The site on this target, a DUF5655 domain-containing protein, poses a mixed chemical problem: greasy helix side chains lie among charged ones, beside a strand with backbone groups available for hydrogen bonding. The binder is a nanobody, numbered sequentially along its chain, as is the target. All structures and binding outcomes here are computed estimates, and none has been measured.

Target: MILICRSILKKELNPLKDYFSMEVVIESILKAQKGLGEEIKGSPMKNSKLVKVYLTGKRCAVRVVHLLLVNKNHWIPLVLRLKKDKQVGENISIHNPAFKKLLEKNIDLVLEDLKNGDYKSLSLL

Starting nanobody: QVQLQESGGGLVQPGGSLRLSCAASGTISSSNIMGWYRQAPGKERELVASIYNETTLIYAESVEGRFTISRDNVKNTLYLQMNSLKPEDTAMYYCRDAESGSWGQGTQVTVSS

Predicted structure:
């Protein structure tokens, strides 16, 4: 299951809608499920993980961070940035203060959206 | 480059069925992700269904079990079989090829009693 939180749709996905639709989220999750993602520290809940995925393609290099709820295998996008994004795109690391601040803010937004049911669900079959 | 043309929309009663087609010019079989999106008036465009590498099917939860995405690589055509249609399915439906970034022009689906 993929859960697209309303806050993430507005903050992370909508700014890129003229470049990408949902395919970046889908591809990054499929890549992470194959073990090609990197776990990062700072998961907000027990039985959850933060997973970073790099996508490299003909059109654009993209950086995506997901929250994985392990028990239900639910994938929740948190951060979506182009590599060339000057604020965070070249340094998606907890050691980058700008990224760490963005990640912590987006986690809070997702936890609130999850609590309120403010998300859309996609099934992976 | 890929050019996409949707067809098969129309007016249908609740509980009815439609099959949308998306004819492609160019090389459709090389695309890793193709999909159907929809946009209702005053709403953002949303993913309805997607097919990835012929083996992975993604559906919005609201259409799972009612809609079926499929692809015919001989005809270079993407399909969306829509069964048990509801008024909430009323929207403009768009085909997309993620590799090229191409969109179709859309086909209107209206579900009304």
């Amino acid at each position: 299951m993929i859960l697209i939180c309303r806050s993430i749709l507005k903050k992370e996905l909508n700014p890129l809608k003229d470049y990408f639709s949902m395919e970046v989220v889908i591809e990054s999750i499929l890549k992470a499920q194959k073990g090609l993602g990197e776990e990062i520290k700072g998961s907000p809940m027990k039985n959850s993980k933060l997973v970073k995925v790099y996508l490299t393609g003909k059109r654009c290099a993209v950086r995506v961070v997901h929250l994985l709820l392990v028990n239900k295998n639910h994938w929740i996008p948190l951060v979506l940035r182009l590599k060339k994004d000057k604020q965070v795109g070249e340094n998606i690391s907890i050691h980058n203060p700008a990224f760490k601040k963005l990640l912590e803010k987006n986690i809070d937004l997702v936890l609130e959206d999850l609590k309120n049911g403010d998300y859309k669900s996609l099934s992976l079959l | 480059q890929v050019q996409l043309q949707e067809s098969g929309g129309g007016l249908v009663q609740p509980g009815g069925s439609l099959r949308l087609s998306c004819a492609a010019s160019g090389t459709i079989s090389s695309s890793n992700i193709m999909g159907w999106y929809r946009q209702a008036p005053g709403k953002e465009r949303e993913l309805v269904a997607s097919i990835y590498n012929e083996t992975t099917l993604i559906y919005a939860e609201s259409v799972e079990g009612r809609f079926t995405i499929s692809r015919d690589n001989v005809k270079n055509t993407l399909y969306l079989q829509m069964n048990s249609l509801k008024p909430e399915d009323t929207a403009m439906y768009y085909c997309r090829d993620a590799e090229s970034g191409s969109w179709g022009q859309g086909t209107q689906v209206t579900v009304s009693s």

At the outset, the binder's CDR2 runs along the target's terminal strand, its framework meets the target's Ser21 and Met22, and CDR1 and CDR3 reach the target's Glu23. Each design mutates the incumbent, the best binder so far.

Problem: Is predicted binding lower or higher after changing arginine 96 to isoleucine and serine 100 to alanine?

Solution: Much lower, with no reliable pose. In CDR3, Arg96 rests on the target's Ser21 and forms a salt bridge with Glu23, while Ser100 has no steady partner. Losing the bridge may matter, but the two mutations cannot be separated.

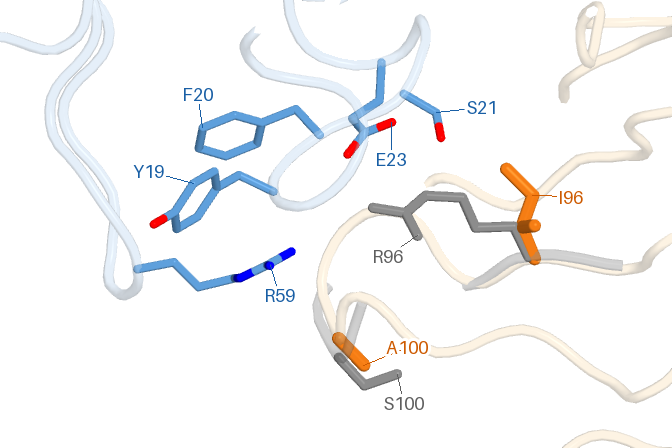
Arginine 96 to isoleucine and serine 100 to alanine, overlaid on the incumbent's pose near Ser21, Glu23 and Arg59, with old side chains gray, new ones orange and target residues blue. Only one of the repeated predictions is pictured each time, with dashes for its possible hydrogen bonds; a bond that most other predictions lack is treated as absent in the text.

Problem: Is isoleucine 58 to tyrosine expected to enhance or reduce affinity?

Solution: It is expected to reduce it sharply. Ile58 in CDR2 nestles against the target's Ile26, Leu122 and Leu124. With tyrosine no convincing complex emerges, perhaps because a large, polar-tipped ring fits this aliphatic patch poorly.

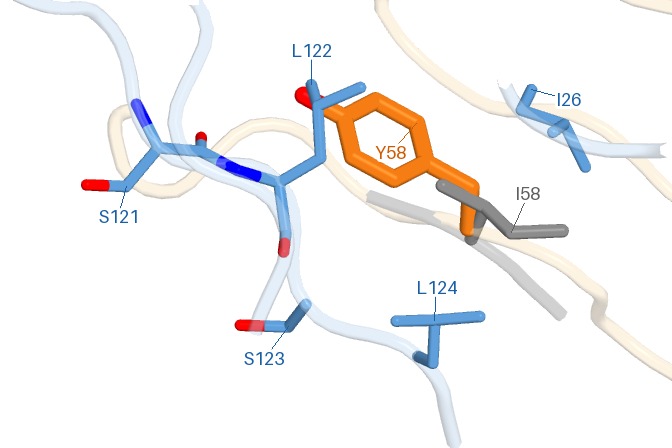
Isoleucine 58 to tyrosine, overlaid on the incumbent's pose near Ile26, Leu122 and Leu124.

Problem: Does serine 100 to threonine improve predicted recognition of the target?

Solution: No, it worsens, and the pose becomes uncertain. Ser100 has no steady contact to lose, so the contacts leave this unexplained.

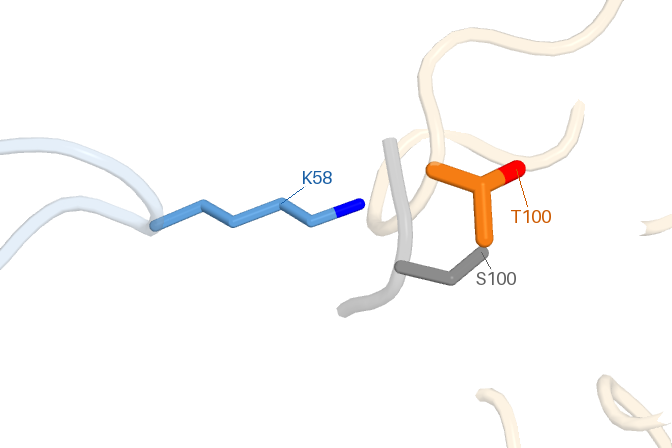
Serine 100 to threonine, with the target's Lys58.

Problem: What would you expect from tyrosine 52 to glutamate, leucine 57 to threonine and isoleucine 58 to phenylalanine together?

Solution: Expect far weaker binding, with no dependable pose. In the incumbent's CDR2, Tyr52 leans on the target's Leu30, Leu57 pairs backbones with Leu125, and Ile58 covers the aliphatic patch. A ring at 58 may again be too bulky, or the new glutamate may repel the target's Glu27.

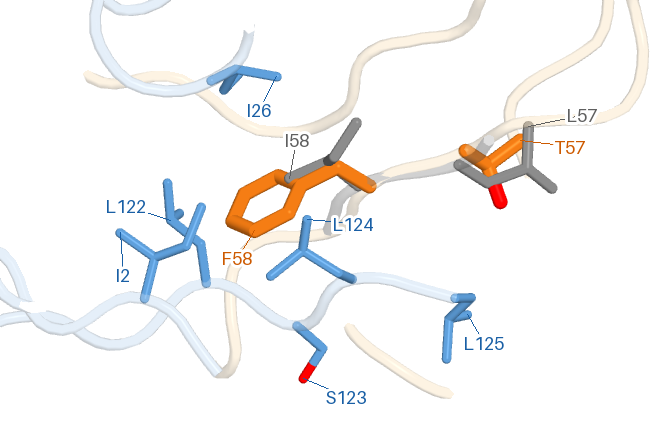
Leucine 57 to threonine and isoleucine 58 to phenylalanine, overlaid on the incumbent's pose near Ile26, Leu122 and Leu125.

Problem: What happens to predicted binding with leucine 57 to lysine?

Solution: It is roughly unchanged, so the incumbent stays. Both residues hydrogen-bond to the target's Leu125 backbone to backbone, which presumably leaves the side chain some freedom.

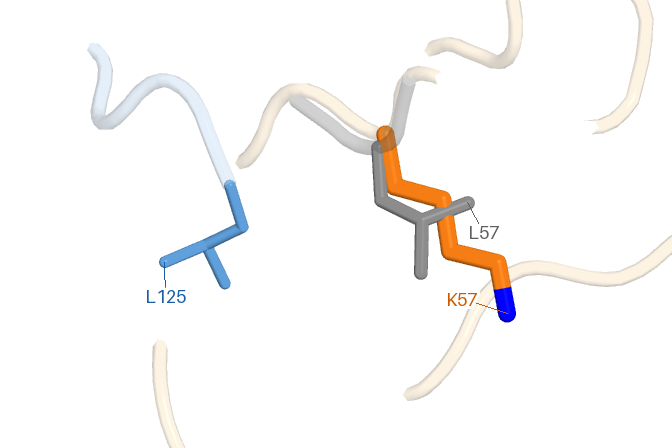
Leucine 57 to lysine, with the target's Leu125.

Problem: Is modelled binding lower or higher after tyrosine 59 to alanine and glutamate 99 to aspartate?

Solution: Far lower, and no pose is trustworthy. Tyr59 in CDR2 pairs backbones with the target's Ser123 and lies against Leu125; Glu99 in CDR3 only grazes the target's Lys58 and Arg59. Alanine may support the strand poorly, or aspartate may fall short of those positive charges.

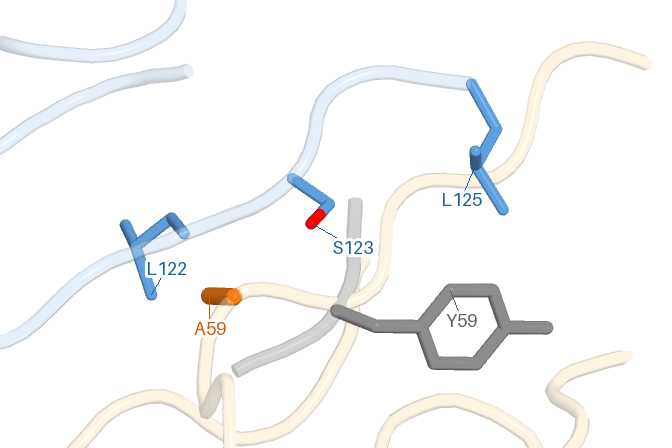
Tyrosine 59 to alanine, overlaid on the incumbent's pose near Ser123 and Leu125.

Problem: Are isoleucine 33 to valine, tyrosine 52 to leucine and arginine 96 to isoleucine together expected to enhance or reduce affinity?

Solution: They are expected to reduce it, leaving the pose in doubt. The mutations shrink Ile33 in CDR1, which touches the target's Glu23, and Tyr52, which touches Leu30. They also remove the charge that Arg96 offers Glu23, a recurring suspect that is still not isolated.

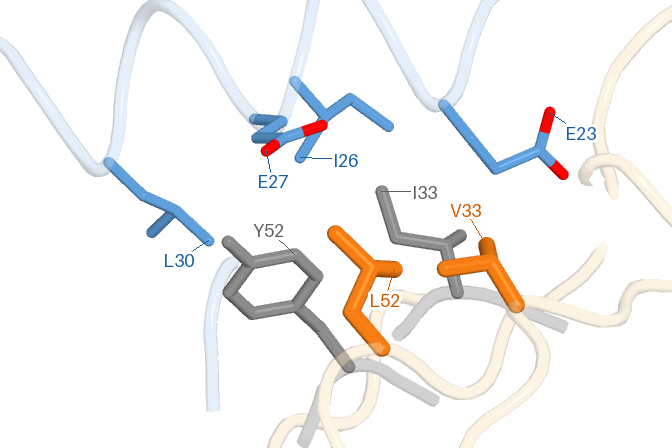
Isoleucine 33 to valine and tyrosine 52 to leucine, with the target's Glu23, Ile26, Glu27 and Leu30.

Problem: Does threonine 56 to glutamine improve predicted recognition?

Solution: Yes, and this design becomes the incumbent. Gln56 in CDR2 keeps threonine's contact with the target's Leu30 and adds a hydrogen bond to the Leu125 backbone, plausibly through its longer reach. The binder's Tyr37 also gains packing against the target's Met22.

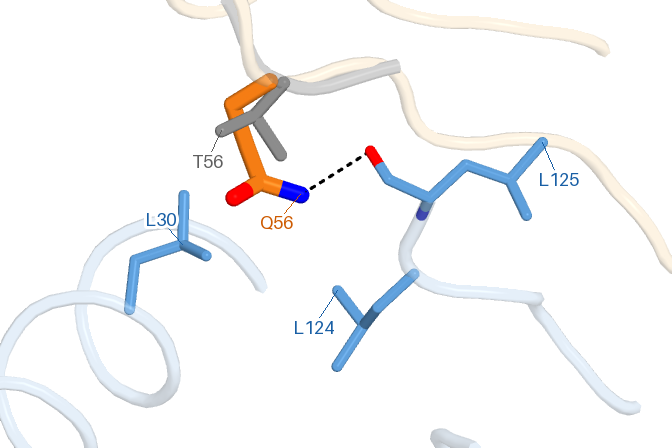
Threonine 56 to glutamine, with the target's Leu30, Leu124 and Leu125.

Problem: What would you expect from tyrosine 52 to lysine with tyrosine 59 to threonine?

Solution: Expect stronger binding; both mutations carry forward. In the outgoing incumbent, Tyr52 hydrogen-bonds to the target's Glu23 backbone and lies across Glu23, Ile26, Glu27 and Leu30. Lys52 trades this for a salt bridge with Glu27, a plausible match for an acidic helix. Thr59 keeps the backbone bond to the target's Ser123 but leaves Leu125. The binder's Ile33 and Leu57 pick up the target's Ile26 and Leu125 respectively, while Gln56 loses its hydrogen bond. Neither mutation can claim the gain alone.

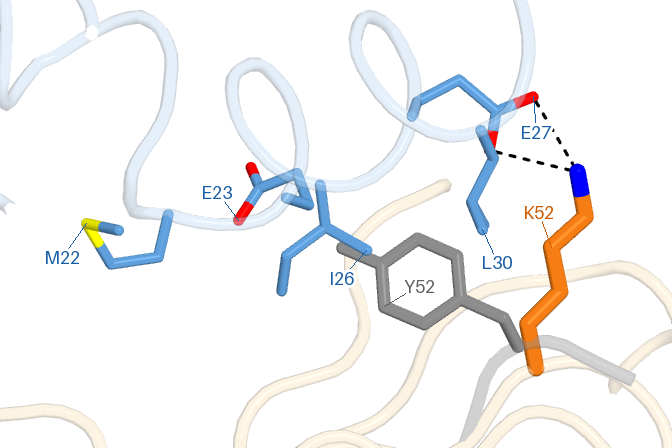
Tyrosine 52 to lysine, with the target's Glu23, Ile26, Glu27 and Leu30.

Problem: What happens to predicted binding with asparagine 53 to glycine, isoleucine 58 to valine and threonine 59 to leucine?

Solution: It improves, and all three CDR2 mutations enter the incumbent. Position 53 has no steady partner either way. Val58 holds the target's Ile26 and Leu122 but releases Leu124, and Leu59 retains the backbone bond to Ser123. The binder's Glu44 gains the target's Leu9, while its Ile33, Leu47 and Leu57 shed some packing. These contacts do not readily explain the improvement.

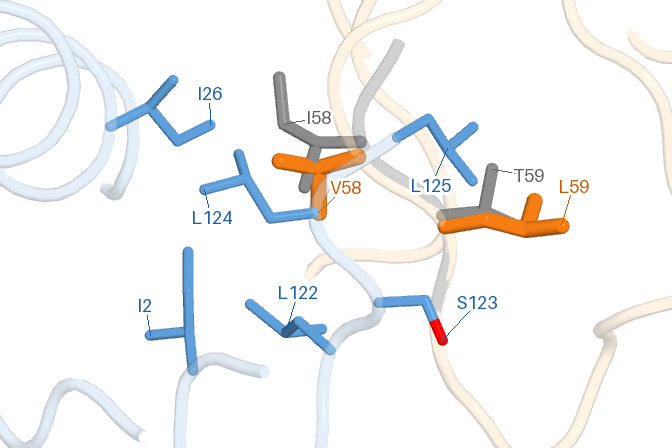
Isoleucine 58 to valine and threonine 59 to leucine, with the target's Ile26, Leu122, Ser123 and Leu124.

Problem: Is computed binding lower or higher after alanine 98 to glycine and serine 100 to threonine?

Solution: Lower. Ala98 sits against the target's Glu23, and Ser100 now makes a backbone hydrogen bond to Arg59; both contacts fade to glancing ones. The binder's Tyr37 swaps packing on the target's Met22 for a hydrogen bond to Glu23, and its Trp103 leaves the target's Ser21. Either mutation could be unsettling CDR3.

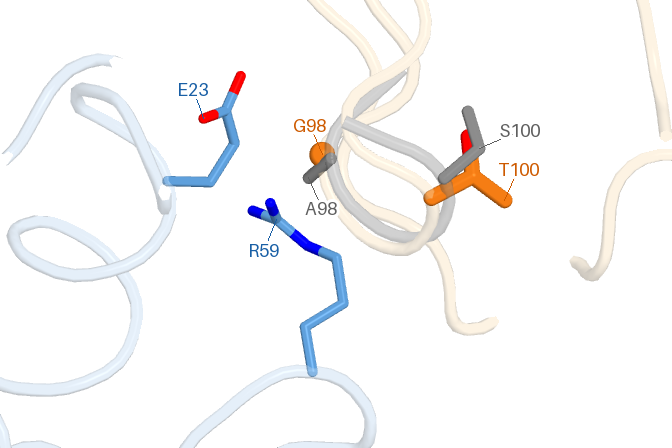
Alanine 98 to glycine and serine 100 to threonine, with the target's Glu23 and Arg59.

Problem: Is arginine 96 to leucine expected to enhance or reduce affinity?

Solution: It is expected to reduce it. Leucine only brushes the target's Ser21 and Glu23 and cannot form the salt bridge. The binder's Tyr37 also loses a hydrogen bond to that serine, and Trp103 its packing there. This single mutation suggests that arginine's charge and reach matter.

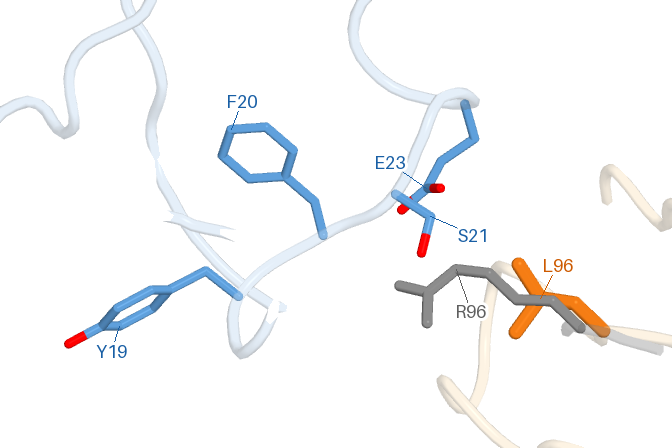
Arginine 96 to leucine, with the target's Ser21 and Glu23.

Problem: Does lysine 52 to tyrosine improve predicted recognition?

Solution: No, it worsens greatly. In this incumbent Lys52 only skims the target's Glu27. Tyrosine finds no steady partner, and the binder's Ile33 loses the target's Glu23. Since tyrosine packed here in earlier designs, its fit probably depends on the surrounding loop; the contacts hardly account for so large a drop.

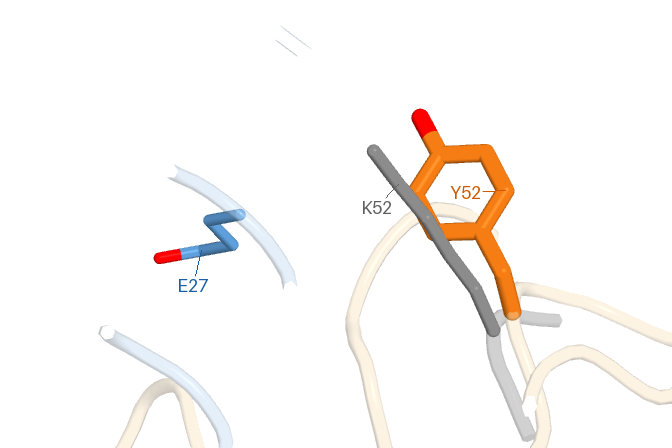
Lysine 52 to tyrosine, with the target's Glu27.

Problem: What would you expect from glutamate 99 to lysine?

Solution: Expect weaker binding. Glu99 now lies against the target's Lys58 in a salt bridge. Lys99 keeps no steady contact, likely because like charges repel, and the binder's Trp103 slips off the target's Ser21.

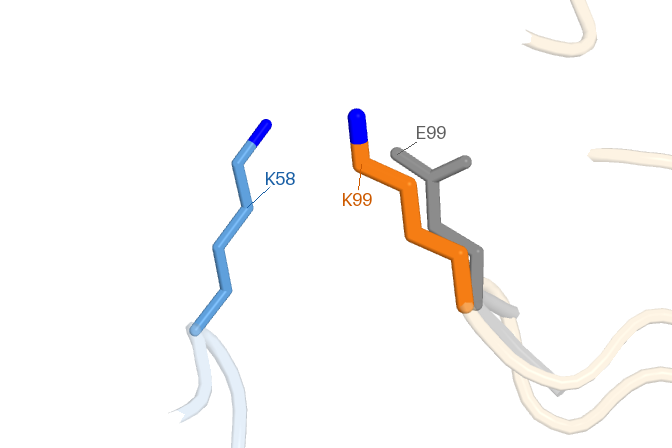
Glutamate 99 to lysine, with the target's Lys58.

Problem: What happens to predicted binding with alanine 98 to threonine?

Solution: It gets much weaker. Alanine's methyl group rests on the target's Glu23, which threonine scarcely reaches despite being larger. Its branched side chain may distort CDR3, though that is an inference.

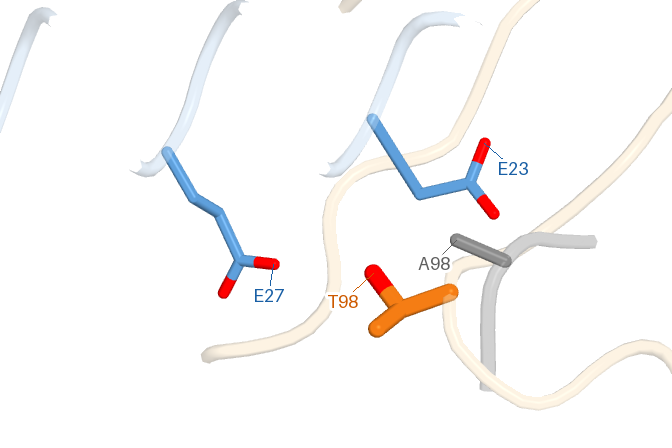
Alanine 98 to threonine, with the target's Glu23 and Glu27.

Problem: Is predicted binding lower or higher after leucine 57 to arginine?

Solution: Neither; it is essentially the same, and leucine stays. Arginine keeps the backbone bond to the target's Leu125 and packs there instead of on Leu30. The binder's Ile33, Leu47 and Val58 gain hydrophobic contacts while its Glu44 loses one. As with lysine, the backbone bond seems to be what counts.

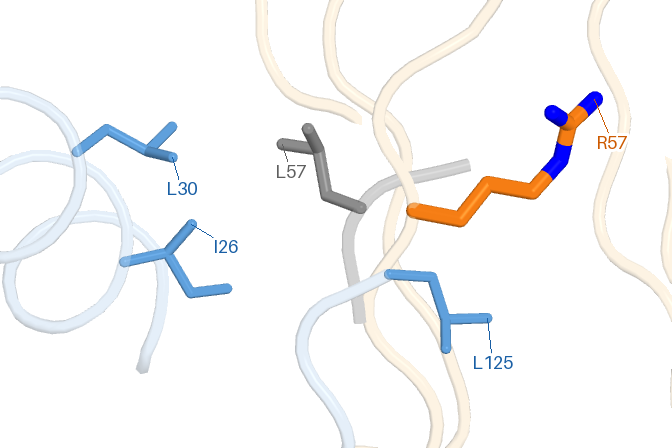
Leucine 57 to arginine, with the target's Ile26, Leu30 and Leu125.

The best design overall carries Lys52, Gly53, Gln56, Val58 and Leu59, all in CDR2. It is predicted to bind far better than the starting nanobody, with a confidently modelled interface.

Final nanobody: QVQLQESGGGLVQPGGSLRLSCAASGTISSSNIMGWYRQAPGKERELVASIKGETQLVLAESVEGRFTISRDNVKNTLYLQMNSLKPEDTAMYYCRDAESGSWGQGTQVTVSS

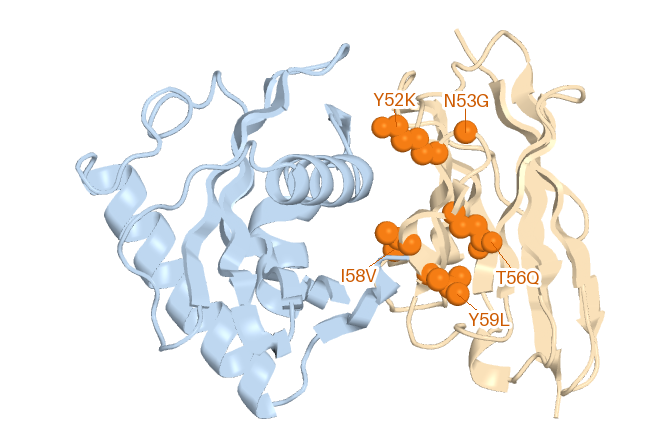
The final complex, with the target pale blue, the binder pale orange and side chains that differ from the start as orange spheres.

The predictions favor a binder whose positions 57, 59 and 61 pair backbones with the target's Leu125, Ser123 and Ser121. Position 57 accepts leucine, lysine or arginine, whereas 58 appears to need a compact aliphatic side chain against the target's Ile26 and Leu122. The framework's Tyr37 and Leu47 cover the target's Met22.

Beside this strand, they favor complementary charges: Arg96 for the target's Glu23, Glu99 for its Lys58, and Lys52 near its Glu27. Glutamine helps at 56, although its hydrogen bond does not persist, and small Ala98 and Ser100 suit CDR3. The predictions argue against aromatic rings at 58, aliphatic replacements at 96, lysine at 99, threonine at 98 or 100, and restoring tyrosine at 52 in the remodelled loop.